# Mutations of a minibinder against a Halanaerobium MazG domain protein

The target was a MazG nucleotide pyrophosphohydrolase domain-containing protein from Halanaerobium.

Target sequence: MDKGKVYKKAIDNWGFKSQSIMLMEECAELIQAVSKLHRTGNPNKMYEEIADVEIMIEQIKTFYGDVAEKEIDKHYKNKLDRLEGLIQNAGGSKKDM

Starting binder sequence: QRIRLNGDERDEAKAATALYVAIRLLRAAAEASGGGDPNDPFEFTLAEVDEMERRAERKYSPKVVEYVYQLLQ

The predicted pose of the binder on its target:
């Protein structure tokens, strides 16, 4: 199955506003699943909700097309670089003590 | 009156609270814009917000929904 075709069909069938609302709702379900993980140690619901959120995100990206995906990738790279720097600073600070 | 939540209900309440806050803010925005523009892909209408709230009320247990409504008073 070509995932891009599936996502495009979903957007064509239900529309962007409906799917963006569903994304918000799935994000709420992920909040619940992460809370349950931390309370119980059981990650199974979180695995399910990660997939739900990712599928909804991919539909949003498919709606906006290649230009938006390029912009999102730029933010992704910048935020990943920042994360790596935070890790090095925390480790460097403790090592330099 | 105080609603006591068990662990599962507390997990659920975190999700419901986040979603109901978003619903309230979306409703306020739609009201401020005269009910919203159904042709604008970035402006929710009152009807769309109503549907979102209706789904939330079905999704979460009635006890948790009551808790959230009390919390957000």

All structures and binding outcomes described here were predicted by computation, not measured.

## Design 1: D11->P, F44->L, K59->R

In the starting binder, D11 in helix 1 hydrogen-bonded to target S35, lay against K36 and formed a salt bridge with R39. Binder loop residue F44 rested on target K17 and I21, and K59 in helix 2 paired with target E29. With these three replaced, predicted affinity fell, and the model could not place the binder reliably. Proline was a plausible cause, since it removes the charge and disrupts helical hydrogen bonding.

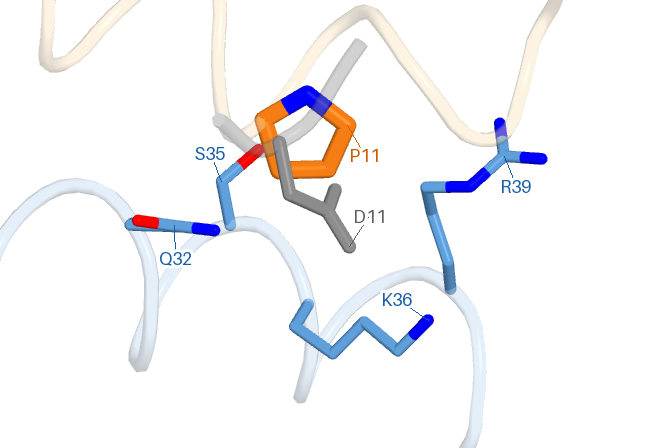
D11->P beside target S35, K36 and R39, with the old side chain gray, the new one orange and target residues blue. These views use one predicted model apiece and draw its polar contacts as dashes; a bond that most other predictions lack is treated as absent in the text.

## Design 2: D8->E, R10->I, V64->A

In binder helix 1, D8 formed a salt bridge with target R39, which R10 only grazed; V64 in helix 3 had no lasting target contact. The design scored below the starting binder, and its position on the target was uncertain. Glutamate kept the charge at position 8, and the original contacts offered no clear explanation.

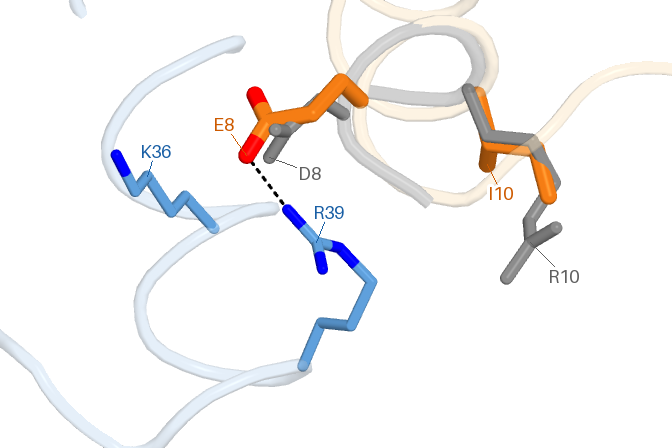
D8->E and R10->I near target K36 and R39.

## Design 3: D11->E, A15->G, Y60->E

Binder D11 engaged target S35, K36 and R39, A15 in helix 1 sat against target A28 and Q32, and loop residue Y60 brushed target A28, E29 and Q32. By the model, this design was less likely to bind. No dependable binding mode emerged. The longer acid at position 11 may have fitted poorly, or E60 may have been repelled by target E29.

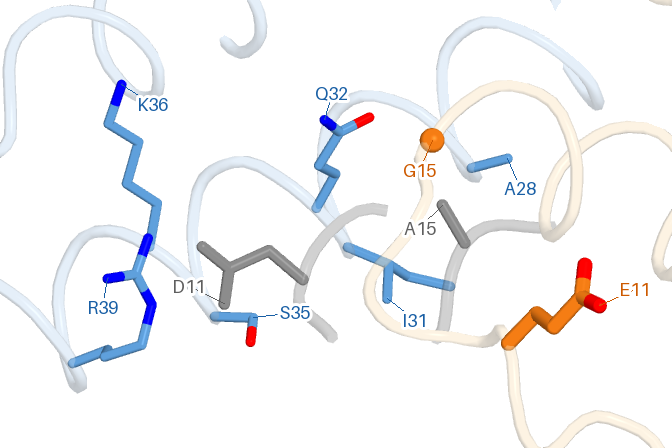
D11->E and A15->G, laid onto the earlier design's pose, with target A28, Q32, S35 and R39.

## Design 4: D8->E, E43->T, Q70->A

Binder D8 paired with target R39, the backbone of loop residue E43 hydrogen-bonded to target K17, and Q70 in helix 3 had no regular partner. Predicted affinity was essentially unchanged, and the starting binder remained the current lead. E8 kept the salt bridge and also leaned on R39, while binder A15 gained contact with target I31. T43 preserved the hydrogen bond, as expected for a backbone interaction.

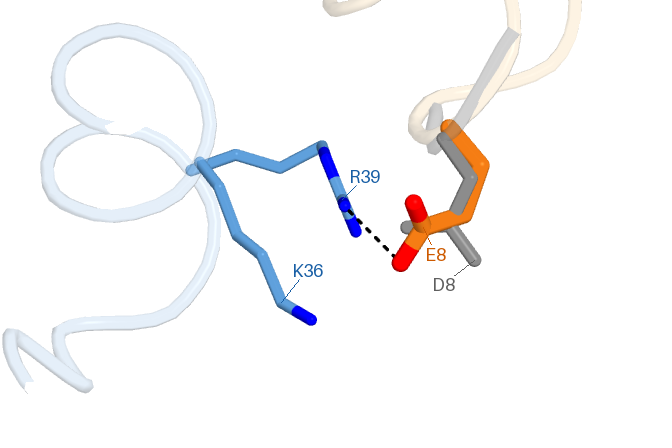
D8->E with target K36 and R39.

## Design 5: D8->E, K14->L, V21->L

All three positions lay in binder helix 1: D8 paired with target R39, K14 hydrogen-bonded to target S35, and V21 made no persistent target contact. The design scored level with the current lead. E8 again held R39, whereas L14 only skimmed target I31 and S35. The lysine's hydrogen bond therefore appeared dispensable.

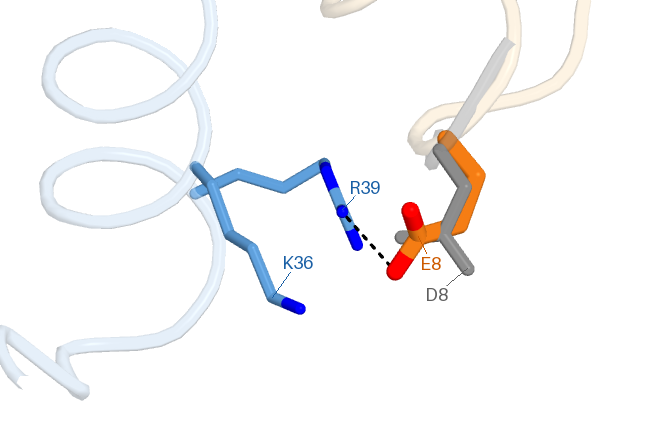
D8->E beside target K36 and R39.

## Design 6: D11->G, A15->F, M52->V

Binder D11 held target S35 and R39, A15 faced target A28 and Q32, and M52 in helix 2 covered target I21 and M24. The mutations were expected to reduce affinity sharply. The complex could not be modelled with confidence. Losing the aspartate, crowding the target helix with phenylalanine and shortening a hydrophobic contact could each have contributed.

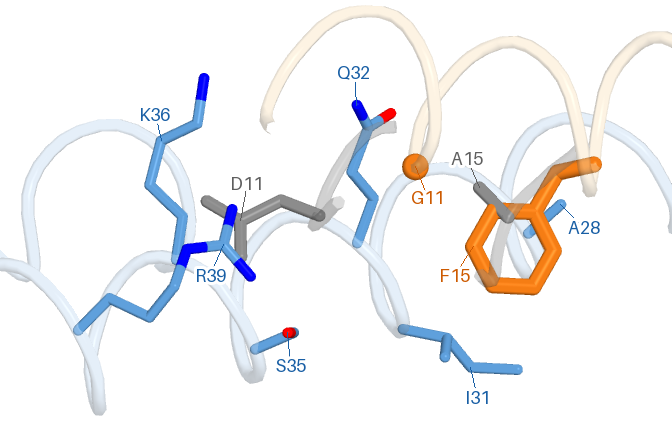
A15->F and D11->G with target A28, Q32, S35 and R39.

## Design 7: E12->Q, K14->A, A15->G

Along binder helix 1, E12 grazed target Q32, K14 hydrogen-bonded to target S35, and A15 pressed against target A28 and Q32. Predicted affinity rose substantially, and this design became the current lead, carrying all three mutations forward. Q12 now rested on target Q32, while A14 and G15 made only light contact around target I31.

Smaller side chains may have let the helices fit together more comfortably. Glycine had not been sufficient in design 3, however, where D11 and Y60 were also replaced.

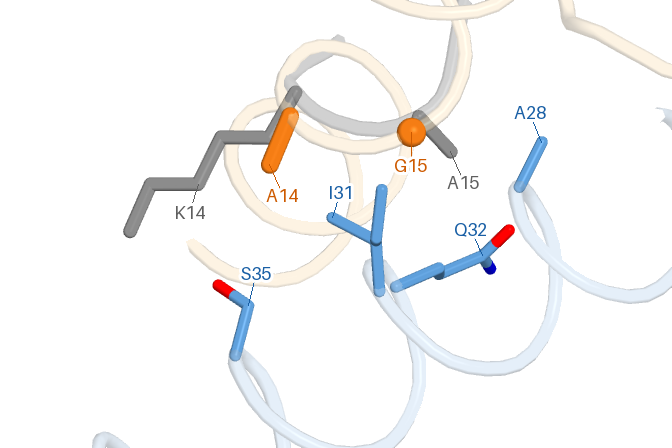
A15->G and K14->A facing target A28, I31, Q32 and S35.

## Design 8: R10->A, G15->A, F44->N

In the current lead, R10 brushed target S35 and R39, G15 lightly met target A28, I31 and Q32, and F44 lay on target K17 and I21. The design came out far behind in the prediction. A10 lost its contacts, A15 pressed on all of glycine's neighbours, and N44 largely withdrew from K17 and I21. Both the restored methyl group and the lost hydrophobic cover were plausible costs.

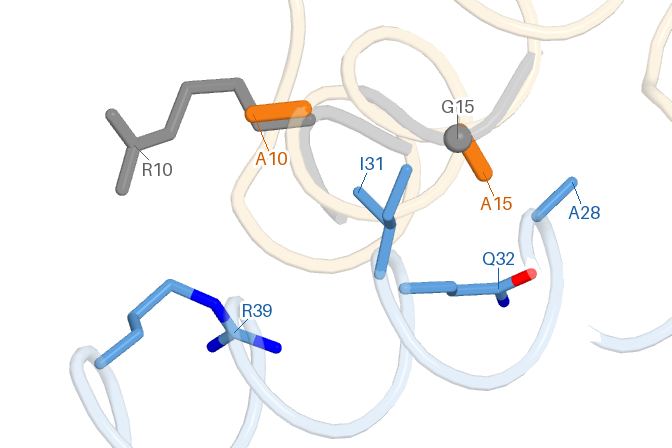
G15->A and R10->A with target A28, I31, Q32 and R39.

## Design 9: G15->I, P38->R, M52->L

Binder G15 faced target A28, I31 and Q32, loop residue P38 skimmed target K17, and M52 contacted target I21 and M24. Predicted affinity fell steeply, and no reliable placement was found. Branched isoleucine probably lacked room between the helices, although R38 also brought a positive charge near target K17.

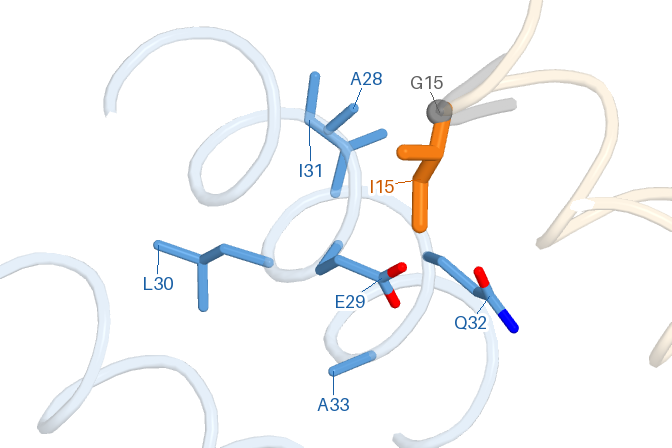
G15->I, laid onto the earlier design's pose, with target A28, I31 and Q32.

## Design 10: Q12->E, A14->L, E43->T

Binder Q12 rested on target Q32, A14 grazed target I31 and S35, and the E43 backbone bonded to target K17. The prediction showed no real change, so the current lead was kept. E12 still contacted Q32, L14 reached I31, and T43 retained the backbone bond.

Binder D37 gained a backbone hydrogen bond to target K17, while L19 lost contact with target M24 and A28, and F44 with K17. The tolerance at positions 12 and 14 pointed indirectly to G15 as the main source of the gain in design 7.

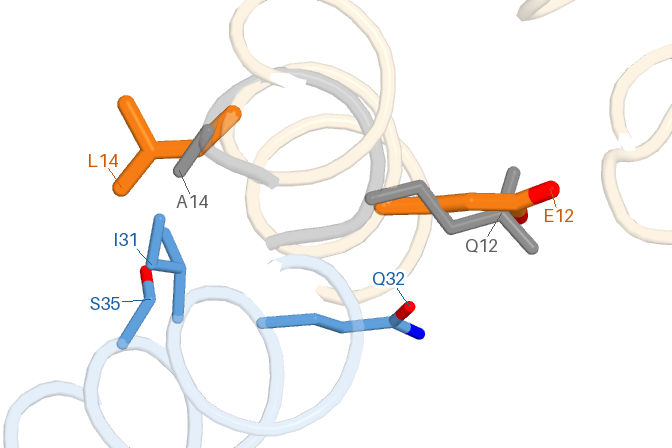
A14->L and Q12->E with target I31, Q32 and S35.

## Design 11: E43->T, E48->D, Y60->W

Binder E43 bonded to target K17 through its backbone, E48 in helix 2 formed a salt bridge with the same lysine, and Y60 brushed target A28 and Q32. This design came out ahead in the prediction and became the current lead, with all three mutations retained.

T43 and D48 preserved the interactions with K17, and W60 lay against A28 and hydrogen-bonded to Q32. Binder L19 lost contact with target A28, and D40 lost its backbone bond to target K17. Tryptophan, with its broad ring and NH donor, was a likely contributor, but its effect was not separated from that of D48.

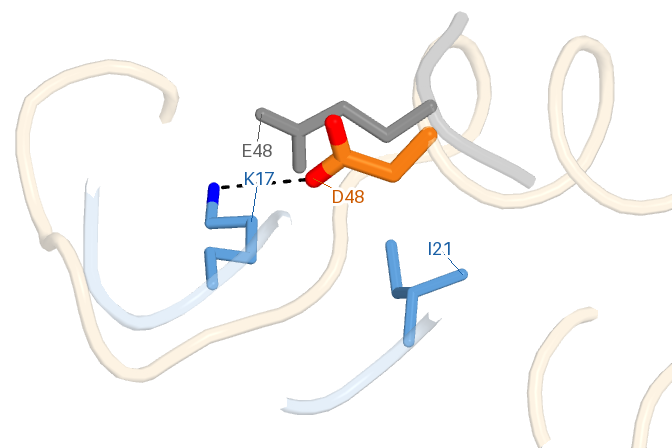
E48->D with target K17 and I21.

## Design 12: I3->L, Y20->F, F44->L

Binder I3, near the N terminus, and Y20, in helix 1, had no consistent target contacts, whereas F44 covered target K17 and I21. The design scored about the same as the current lead and was not adopted. L44 kept both contacts, and binder K59 gained a salt bridge with target E25. Position 44 apparently did not need an aromatic ring, which made leucine an unlikely culprit in design 1.

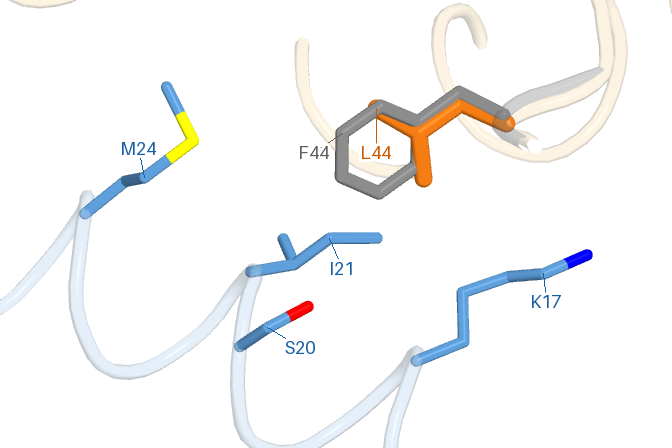
F44->L with target K17, S20, I21 and M24.

## Design 13: A14->L, L26->E, F44->Y

Binder A14 skimmed target I31 and S35, L26 in helix 1 lay against target M24, and F44 contacted target K17 and I21. By the model, the design was much less likely to bind. L14 remained peripheral, and Y44 added contact with target M24 and a hydrogen bond to target S20, but E26 no longer engaged the target. Placing a charge beside the nonpolar M24 was the most plausible cost, though a penalty from tyrosine could not be excluded.

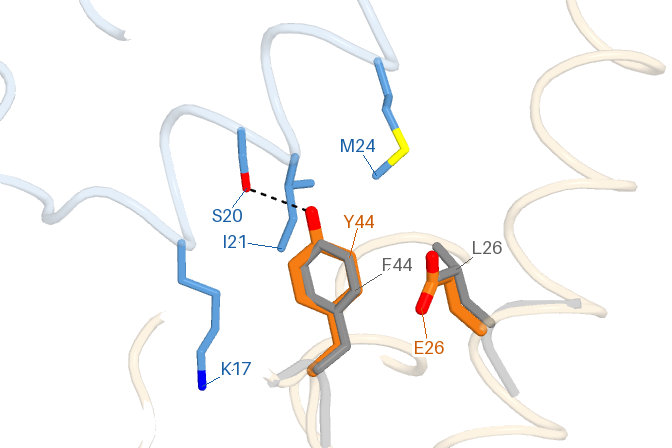
F44->Y and L26->E with target K17, S20, I21 and M24.

## Design 14: Q12->N, F42->H, R55->Q

Binder Q12 contacted target Q32, loop residue F42 nestled against target F16 and F63, and R55 in helix 2 formed a salt bridge with target E25. A large drop in predicted affinity followed.

N12 scarcely reached Q32, H42 traded the phenylalanines for contact and a hydrogen bond with target Y64, and Q55 only brushed target I21, M22 and E25. Binder F44 also lost target K17. The new hydrogen bond probably could not offset the lost aromatic packing and charge pair.

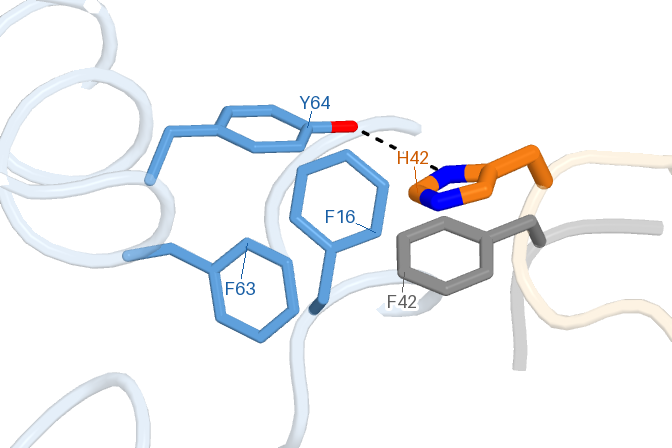
F42->H with target F16, F63 and Y64.

## Design 15: Q12->H, F42->Y, R55->F

The same binder positions were mutated: Q12 against target Q32, F42 against target F16 and F63, and R55 paired with target E25. The design scored far below the current lead. H12 hydrogen-bonded to Q32, and Y42 kept both phenylalanine contacts while adding target Y64. F55 lay against E25 but could not balance its charge. Loss of this salt bridge, shared with design 14, was the simplest explanation.

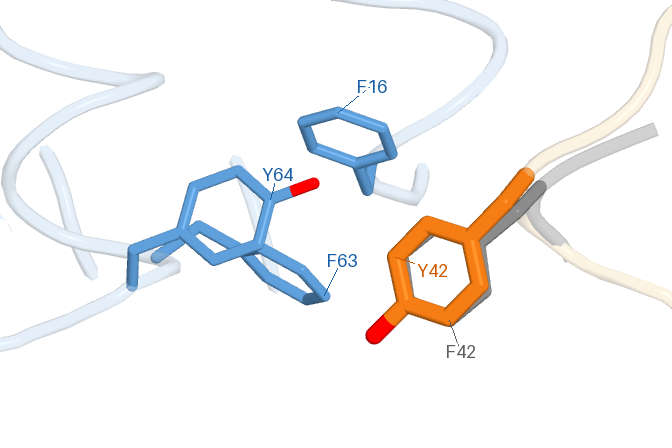
F42->Y beside target F16, F63 and Y64.

## Design 16: R10->K, D11->S, L19->D

In binder helix 1, R10 grazed target R39, D11 engaged target S35, K36 and R39, and L19 rested on target M24 and E25. These mutations were expected to reduce affinity greatly, and the binding mode became uncertain. Serine could not replace the salt bridge to R39, and D19 would have set a negative charge beside target E25.

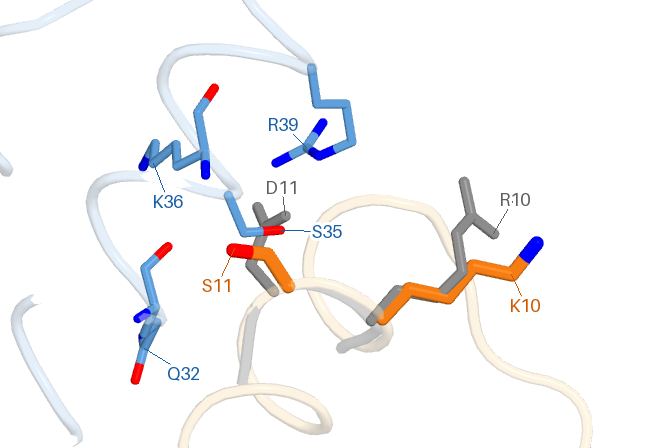
D11->S and R10->K, laid onto the earlier design's pose, with target S35, K36 and R39.

## Design 17: D8->F, G15->Y, L19->F

Binder D8 paired with target R39, G15 faced target A28, I31 and Q32, and L19 contacted target M24 and E25. The design fell well behind in the prediction, with no trustworthy arrangement of the complex. The aromatic rings probably crowded the helix interface, particularly at position 15, and F8 also removed a charge partner for R39.

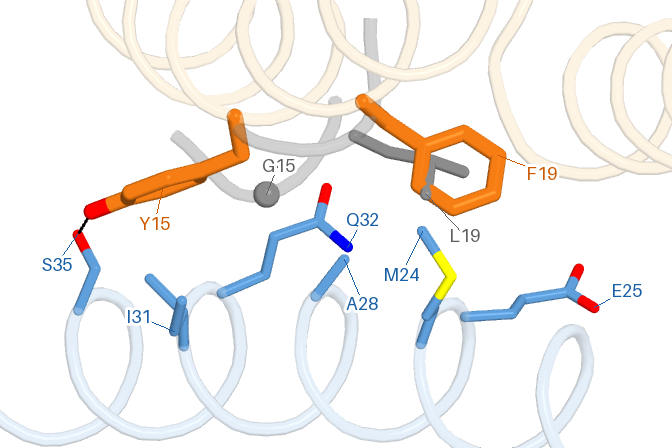
G15->Y and L19->F with target M24, E25, A28, I31 and Q32.

## Design 18: G7->Q, D8->Y, Q12->Y

Near the start of binder helix 1, the G7 backbone hydrogen-bonded to target R39 and D8 formed a salt bridge with it; Q12 rested on target Q32. Predicted affinity fell sharply. Q7 and Y8 lay against R39 without either polar interaction, while Y12 stayed on Q32.

Binder D40 regained its backbone bond to target K17 and F42 reached target Y64, but F44 and D48 lost their packing against K17. Simple contact with R39 seemed a poor substitute for polar pairing.

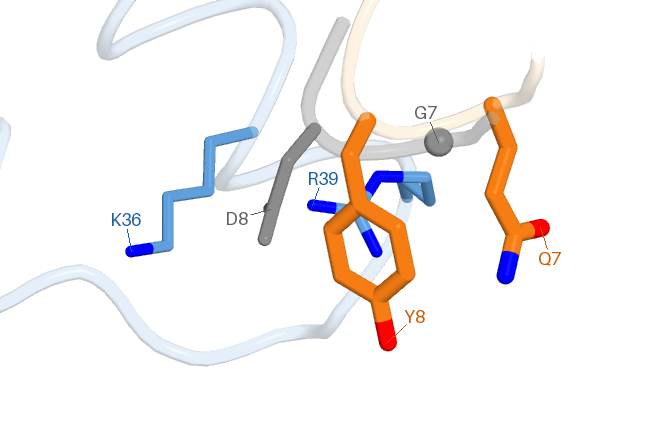
D8->Y and G7->Q with target K36 and R39.

## Overall result and interface requirements

Design 11 was the best overall. It carried E12->Q, K14->A, A15->G, E43->T, E48->D and Y60->W, had a confidently modelled interface, and scored far above the starting binder.

Final binder sequence: QRIRLNGDERDQAAGATALYVAIRLLRAAAEASGGGDPNDPFTFTLADVDEMERRAERKWSPKVVEYVYQLLQ

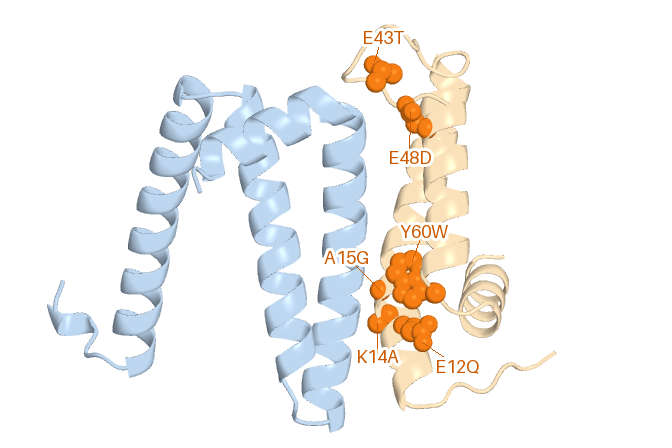
The whole final complex, with the target pale blue, the binder pale orange and side chains that differ from the start as orange spheres.

Because mutations were made in groups, the preferences at individual positions were inferences. The predictions favored acidic binder residues around target R39: aspartate at 11, and aspartate or glutamate at 8, alongside the backbone bond from G7. They also favored an acid at binder position 48 for target K17, and R55 and K59 opposite target E25 and E29.

Where the helices met at target A28, I31 and Q32, the predictions favored glycine at binder position 15, with tryptophan at 60 contacting A28 and Q32. Hydrophobic binder residues covered the rest of the site: L19, L26 and M52 around target I21 and M24, F42 against target F16 and F63, and phenylalanine or leucine at 44. Binder positions 14 and 43 tolerated change, and 12 accepted glutamine or glutamate.

The predictions disfavored designs that replaced binder D11, put bulk at 15, placed acids at 19 or 26, or removed the charge at 8 or 55. Extra contacts elsewhere did not make up for lost charge pairs or hydrophobic cover.